Q: What are the two sequences?

A: The target is a metallopeptidase family protein from the Terrabacteria group, possibly a single domain of it: MFSPSQITLDDFQELVEEALLTLPDEISSVMDNVAVTVAEHPSAAQRRAVRLKPGQALYGLYQGVPLTRRATNYGMVPPDRITIFMYPMVYNHHTPEAIRRQVRRTVLHEIGHHFGMDEDHLRRLGY

The starting binder is a nanobody, numbered sequentially along its chain: QVQLQESGGGLVQAGGSLRLSCAASGNILNAKSAGWYRQAPGKEREFVAAILSRGRTTYADSVKGRFTISRDNAKNTVYLQMNSLKPEDTAVYYCASNLRFYWGQGTQVTVSS

The predicted pose of the binder on its target:
Amino acid sequence: MFSPSQITLDDFQELVEEALLTLPDEISSVMDNVAVTVAEHPSAAQRRAVRLKPGQALYGLYQGVPLTRRATNYGMVPPDRITIFMYPMVYNHHTPEAIRRQVRRTVLHEIGHHFGMDEDHLRRLGY
Amino acid sequence: QVQLQESGGGLVQAGGSLRLSCAASGNILNAKSAGWYRQAPGKEREFVAAILSRGRTTYADSVKGRFTISRDNAKNTVYLQMNSLKPEDTAVYYCASNLRFYWGQGTQVTVSS
């Protein structure tokens, strides 16, 4: 067990990396151009985008730009990204194991919903 | 564009050793962590070893003490040293960049009894 005041963003990055090692192959294969990043808190823009209510925790957020709007090759198209938010996560989950489990769950849900997987499908992937 | 190329697989007798290499194309070390996975016929791909962004290593229980992952950032290459090989280690070995989920084409390792 550790407290939120004892964890650094770098420590949290390692917990996220560990959780990603064992994602089901079906999920890993669709993340080909998806960057996974960490941040301390959701930004104001991110909170508005999901209509986050006061007191609600946001553990992760998938953000992407359809490739069809960039098909002209004007410049590099940034990859889609999932951001995992440290303080919401560590405030509500108090061991490395619990955090890794919640990170895995968060990624499966964000990727699954983005690529059209329902909850039964995600459950079959071992979530 | 990142491409991963595994090499070093082959046929080896039980108790032997092999060293796998995974070279990333390009001159940019963008991978923050790297890993090795394997898939035996009729089985799902399984985790073998990873080296994390800050250099910490982790291993599947079945290979701890026998396999060592390492990275040479100057060569943009990740290695898997496999010692005391067993027939159960027979599989196609894949390297991956786990934060971007890039995979190589795989290299066959066959351990004969």
């Amino acid at each position: 067990m550790f407290s939120p005041s004892q964890i650094t963003l770098d420590d949290f990055q390692e917990l996220v990396e560990e959780a990603l090692l064992t994602l089901p192959d079906e999920i890993s294969s669709v993340m080909d151009n998806v960057a996974v990043t960490v941040a301390e808190h959701p930004s104001a823009a991110q909170r508005r985008a999901v209509r986050l209510k006061p007191g609600q925790a946001l553990y992760g957020l998938y953000q992407g730009v359809p490739l069809t709007r960039r098909a002209t090759n004007y410049g590099m198209v940034p990859p889609d990204r999932i951001t995992i938010f440290m303080y919401p996560m560590v405030y509500n989950h108090h061991t490395p194991e619990a955090i890794r489990r919640q990170v895995r769950r968060t990624v499966l849900h964000e990727i699954g919903h983005h690529f059209g997987m329902d909850e039964d499908h995600l459950r079959r992937l071992g979530y | 564009q990142v491409q991963l190329q595994e090499s070093g697989g082959g046929l080896v007798q039980a108790g032997g050793s092999l060293r796998l290499s995974c070279a990333a194309s390009g001159n940019i070390l963008n991978a923050k962590s790297a890993g090795w996975y394997r898939q035996a016929p009729g089985k799902e791909r399984e985790f073998v070893a990873a080296i994390l962004s800050r250099g910490r290593t982790t291993y599947a229980d079945s290979v701890k003490g026998r396999f060592t992952i390492s990275r040479d950032n100057a060569k943009n290459t990740v290695y898997l040293q496999m010692n005391s090989l067993k027939p159960e280690d027979t599989a196609v070995y894949y390297c991956a960049s786990n934060l971007r989920f890039y995979w190589g084409q795989g290299t066959q390792v066959t351990v004969s009894s």

Q: Where is the site?

A: It spans an acidic helical stretch of the target, including D10, D11, E14, E17 and E18, and a nonpolar area around L20, L21, M31 and strand residues V34 to V36. All structures and binding effects here are computed estimates that only experiments could confirm.

Q: Each round mutates the baseline, the best design so far. What does F101E do in the binder's CDR3?

A: It ranks lower. F101 rests against target L20 and M31, and with glutamate no reliable pose emerges. A charge is probably a poor substitute for a ring on that nonpolar surface.

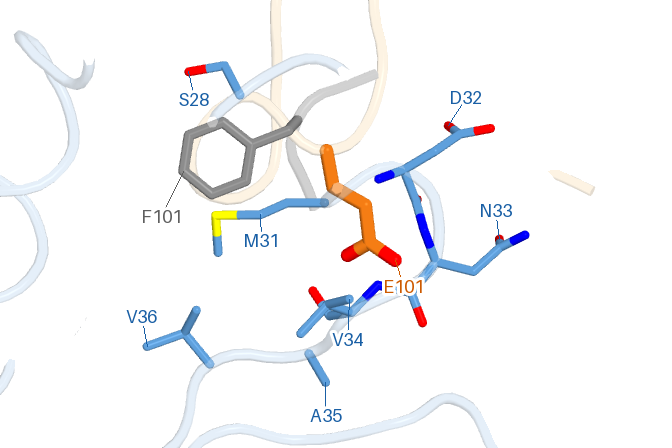
F101E is overlaid on the earlier pose near target M31 and V34, with the old side chain gray, the new one orange and target residues blue. Throughout, dashed lines are the polar contacts of just the one model drawn; some don't hold up in repeat predictions, and the text doesn't count them.

Q: And A50I in CDR2?

A: It is predicted to destabilize the complex greatly. A50 touches target L21, while the isoleucine variant has no dependable placement. The space may fit only a small side chain.

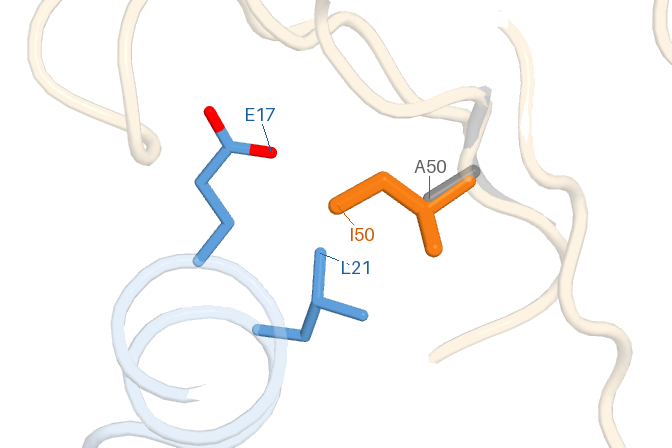
A50I is overlaid on the earlier pose beside target E17 and L21.

Q: What about S53Y, R54Y, R56M and F101W together?

A: They rank far lower. The set replaces S53, which hydrogen-bonds to target E17, both arginines, which pair with D11, E14 and E18, and the ring against L20 and M31. The pose becomes uncertain, and no single mutation can be blamed.

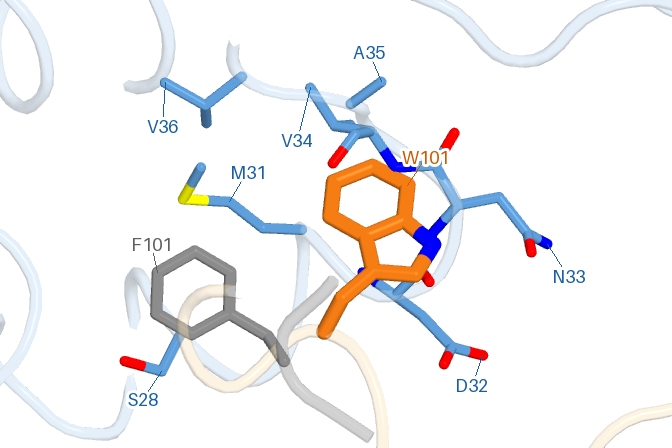
F101W is overlaid on the earlier pose near target M31, V34 and V36.

Q: How does R56V fare?

A: It is computed to be strongly unfavorable. R56 in CDR2 forms salt bridges with target E14 and E18. Short, uncharged valine can make neither, which probably explains why no clear pose remains.

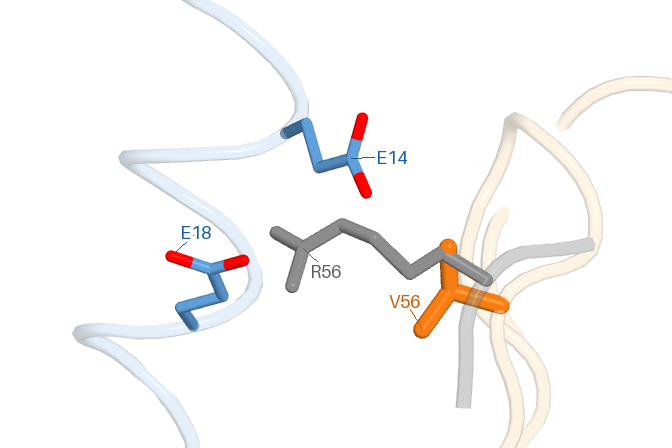
R56V is shown with target E14 and E18.

Q: And R56K?

A: It is predicted to boost binding and becomes the baseline. Lysine keeps the salt bridge to target E18, while binder R54 takes over E14. Giving each cation its own partners may suit this row of acids.

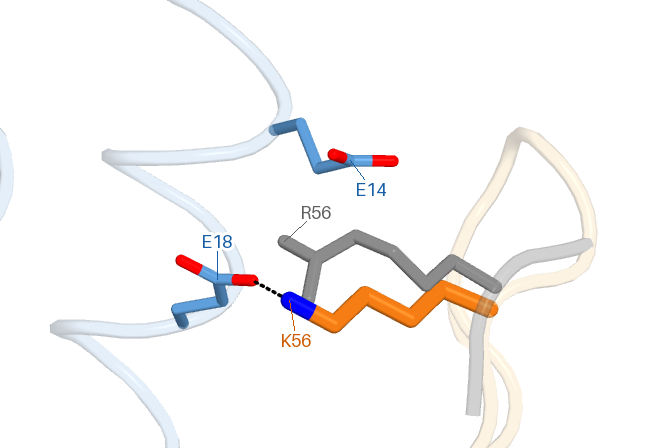
R56K is shown with target E14 and E18.

Q: What happens with A31G in CDR1?

A: It ranks far lower. Neither residue makes lasting contact with the target, so the interface offers no explanation. Glycine might loosen the loop.

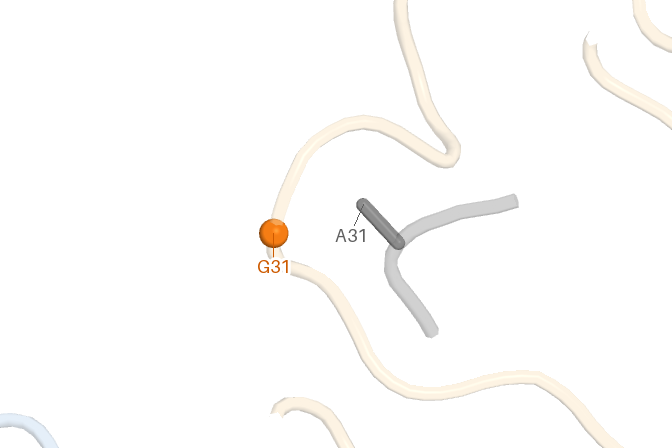
A31G is shown with no target residue close enough to draw.

Q: What about L52W, S53G, R54T and L99W?

A: Together they are predicted to diminish binding sharply. In the baseline, L52, S53 and L99 surround target E17, R54 pairs with D11 and E14, and L99's backbone hydrogen-bonds to V36. The variant has no trustworthy pose. Crowding and lost polar bonds could both contribute.

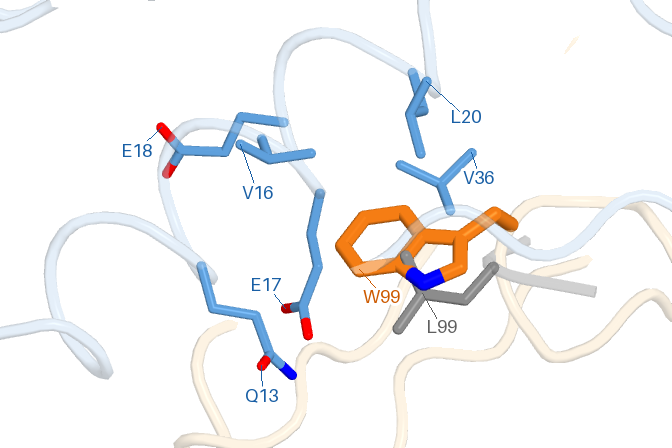
L99W is overlaid on the earlier pose near target E17, L20 and V36.

Q: What does N98D do in CDR3?

A: It is computed to be unfavorable. N98 leans on target L21, whereas aspartate has no stable contact, and binder L52 loses E18. Gains elsewhere, including a salt bridge from binder R100 to D25, do not compensate. Extra negative charge may be unwelcome near this acidic site.

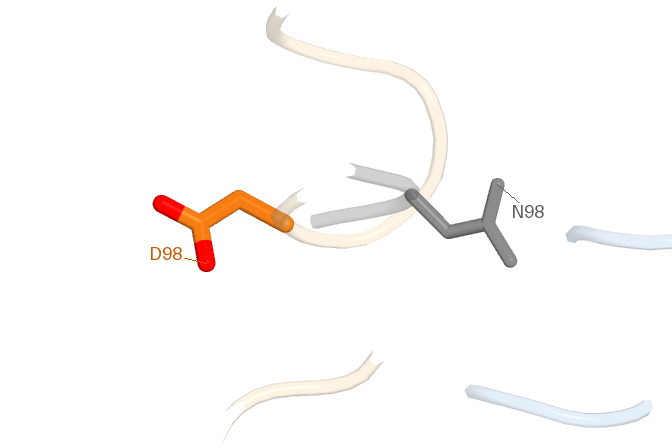
N98D is shown with the old binder overlaid on the new pose and no target residue close enough to draw.

Q: And S33A in CDR1?

A: The design ranks lower. Both side chains touch target E17. Binder L99 and R100 pick up L20 and S28, but R54 loses its salt bridge to E14, which may be the cost.

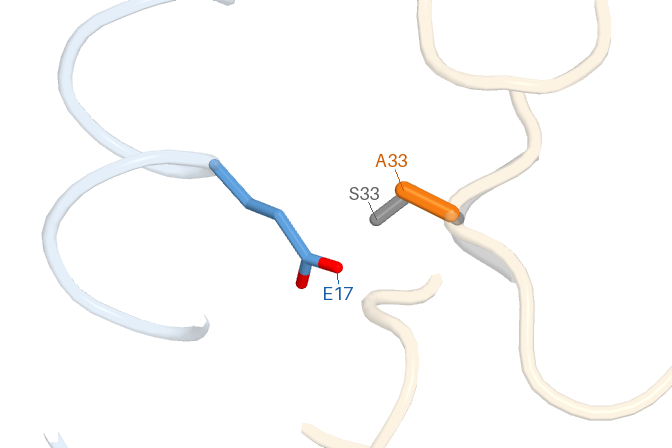
S33A is shown beside target E17.

Q: How about K56H?

A: A large destabilization of the complex is predicted. K56 pairs with target E18, and histidine gives no convincing pose. Shorter and mostly neutral, it suggests, as valine does, that this position needs both reach and positive charge.

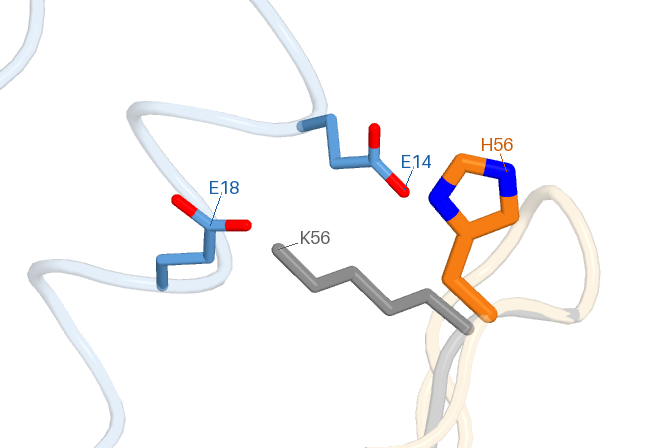
K56H is shown with target E14 and E18.

Q: What comes of S33A, A34N, R100I and F101L?

A: They rank about level with the baseline, which stays. Binder A33 still touches E17, and position 34 stays clear of the target. Position 100 moves from target A35 to S28 and M31, while 101 moves from M31 to N33, V34 and A35, so the two roughly trade places. Binder R45 gains a salt bridge to D25, and L99 reaches L20 and L21. Gains and losses may cancel.

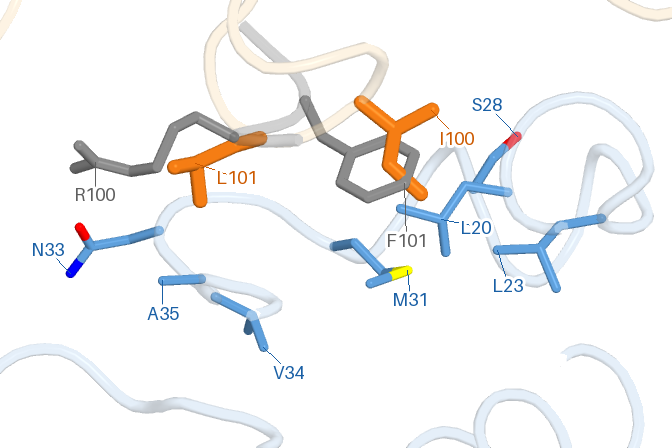
F101L and R100I are shown with target S28, M31, N33, V34 and A35.

Q: And S53Y alone?

A: It is predicted to diminish binding. S53 hydrogen-bonds to target E17 through both backbone and side chain. Tyrosine instead bonds to D10 and lies against Q13 as the pose shifts, and binder R100 bonds to S28. The compact grip on E17 seems worth more.

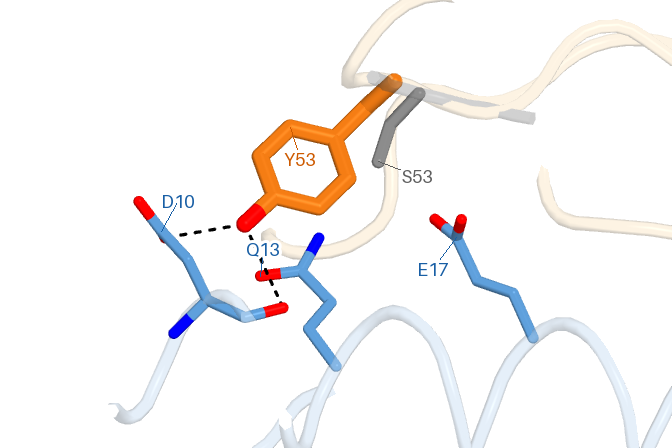
S53Y is shown with target D10, Q13 and E17.

Q: What does R54E do?

A: It is computed to be highly unfavorable. R54 bridges target D11 and E14, and reversing its charge leaves the pose unresolved. Repulsion between acids is the likely cause.

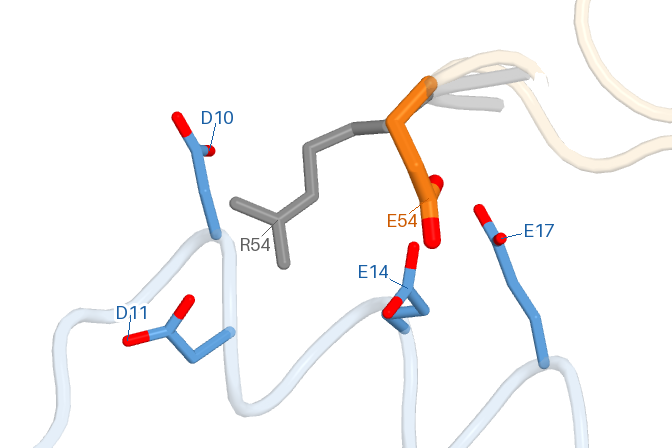
R54E is overlaid on the earlier pose near target D10, D11 and E14.

Q: And L52N?

A: That ranks far lower. L52 lies against target E17 and E18, and asparagine yields no reliable arrangement. Glutamates have nonpolar stems, which leucine probably covers better than a small amide can.

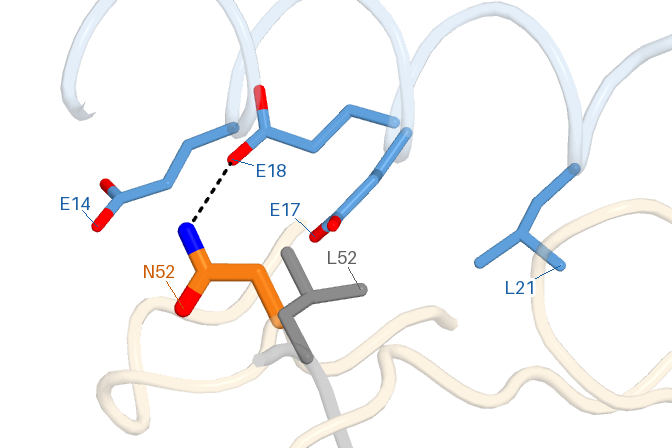
L52N is shown with target E14, E17, E18 and L21.

Q: What about R100I alone?

A: It is predicted to stabilize the complex and becomes the baseline. Isoleucine keeps the contact with target A35, plausibly a better match for a nonpolar side chain. Binder R45 also gains a salt bridge to D25, and F101 reaches L20.

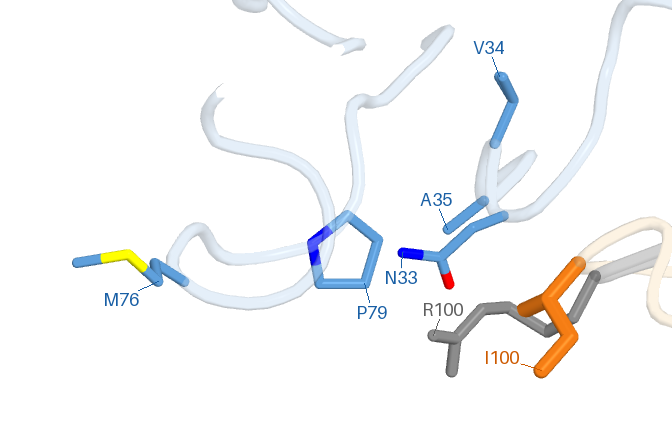
R100I is shown near target N33, V34 and A35.

Q: How do A31G, S33Q, T58I and I100Y fare?

A: They rank higher, and all four enter the baseline. Binder G31 stays clear of the target, Q33 keeps E17, and Y100 keeps A35. T58 only grazes target L21, whereas I58 settles against E18. Binder Y37 regains a hydrogen bond to L21's backbone, and F101 exchanges L20 and S28 for V34. No mutation can take sole credit, and A31G, so costly alone, is evidently tolerated in this company.

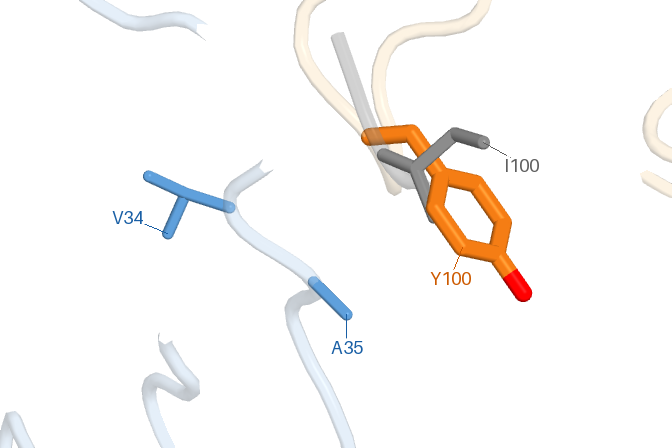
I100Y is shown with target V34 and A35.

Q: And Y100K?

A: It is predicted to diminish binding greatly. Lysine leaves target A35 to bond with D25 and the backbone of L23. Meanwhile binder Q33 and L99 lose E17, and Y37 loses its bond to L21. Arginine is tolerated here earlier, so the trouble is probably this rearrangement rather than charge alone.

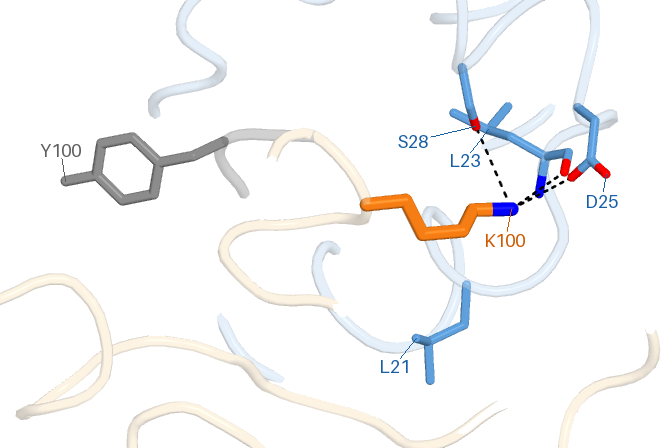
Y100K is shown near target L23 and D25, with the old binder overlaid on the new pose.

Q: Which design is best overall?

A: The one carrying A31G, S33Q, R56K, T58I and R100Y. It ranks far higher than the start, and its interface is predicted with confidence: QVQLQESGGGLVQAGGSLRLSCAASGNILNGKQAGWYRQAPGKEREFVAAILSRGKTIYADSVKGRFTISRDNAKNTVYLQMNSLKPEDTAVYYCASNLYFYWGQGTQVTVSS

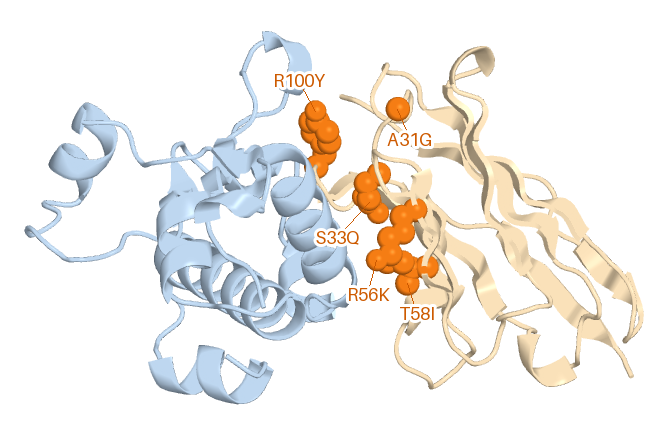
The final complex shows the target in pale blue, the binder in pale orange and side chains that differ from the start as orange spheres.

Q: What does this target want from a binder?

A: Along the acidic helix, the predictions favor long positive side chains in CDR2, with R54 facing target D11 and E14, and K56 facing E18. Between them and the helix's neighboring glutamate E17, they favor nonpolar L52 and a small hydrogen-bonding S53. Binder Q33 and L99 also cover E17, and I58 covers E18.

Target L21 is met by a small A50, with framework F47 and Y37, while binder R45 pairs with D25. In CDR3, L99's backbone bonds to target V36, isoleucine or tyrosine at 100 suits A35, and F101 covers the nonpolar patch around M31 and V34.

The predictions disfavor acids at binder 54, 98 and 101, added bulk at 50 and 53, a small polar residue at 52, loss of charge at 56, and lysine at 100. A new salt bridge counts for little if it disturbs the contacts around target E17 and L21.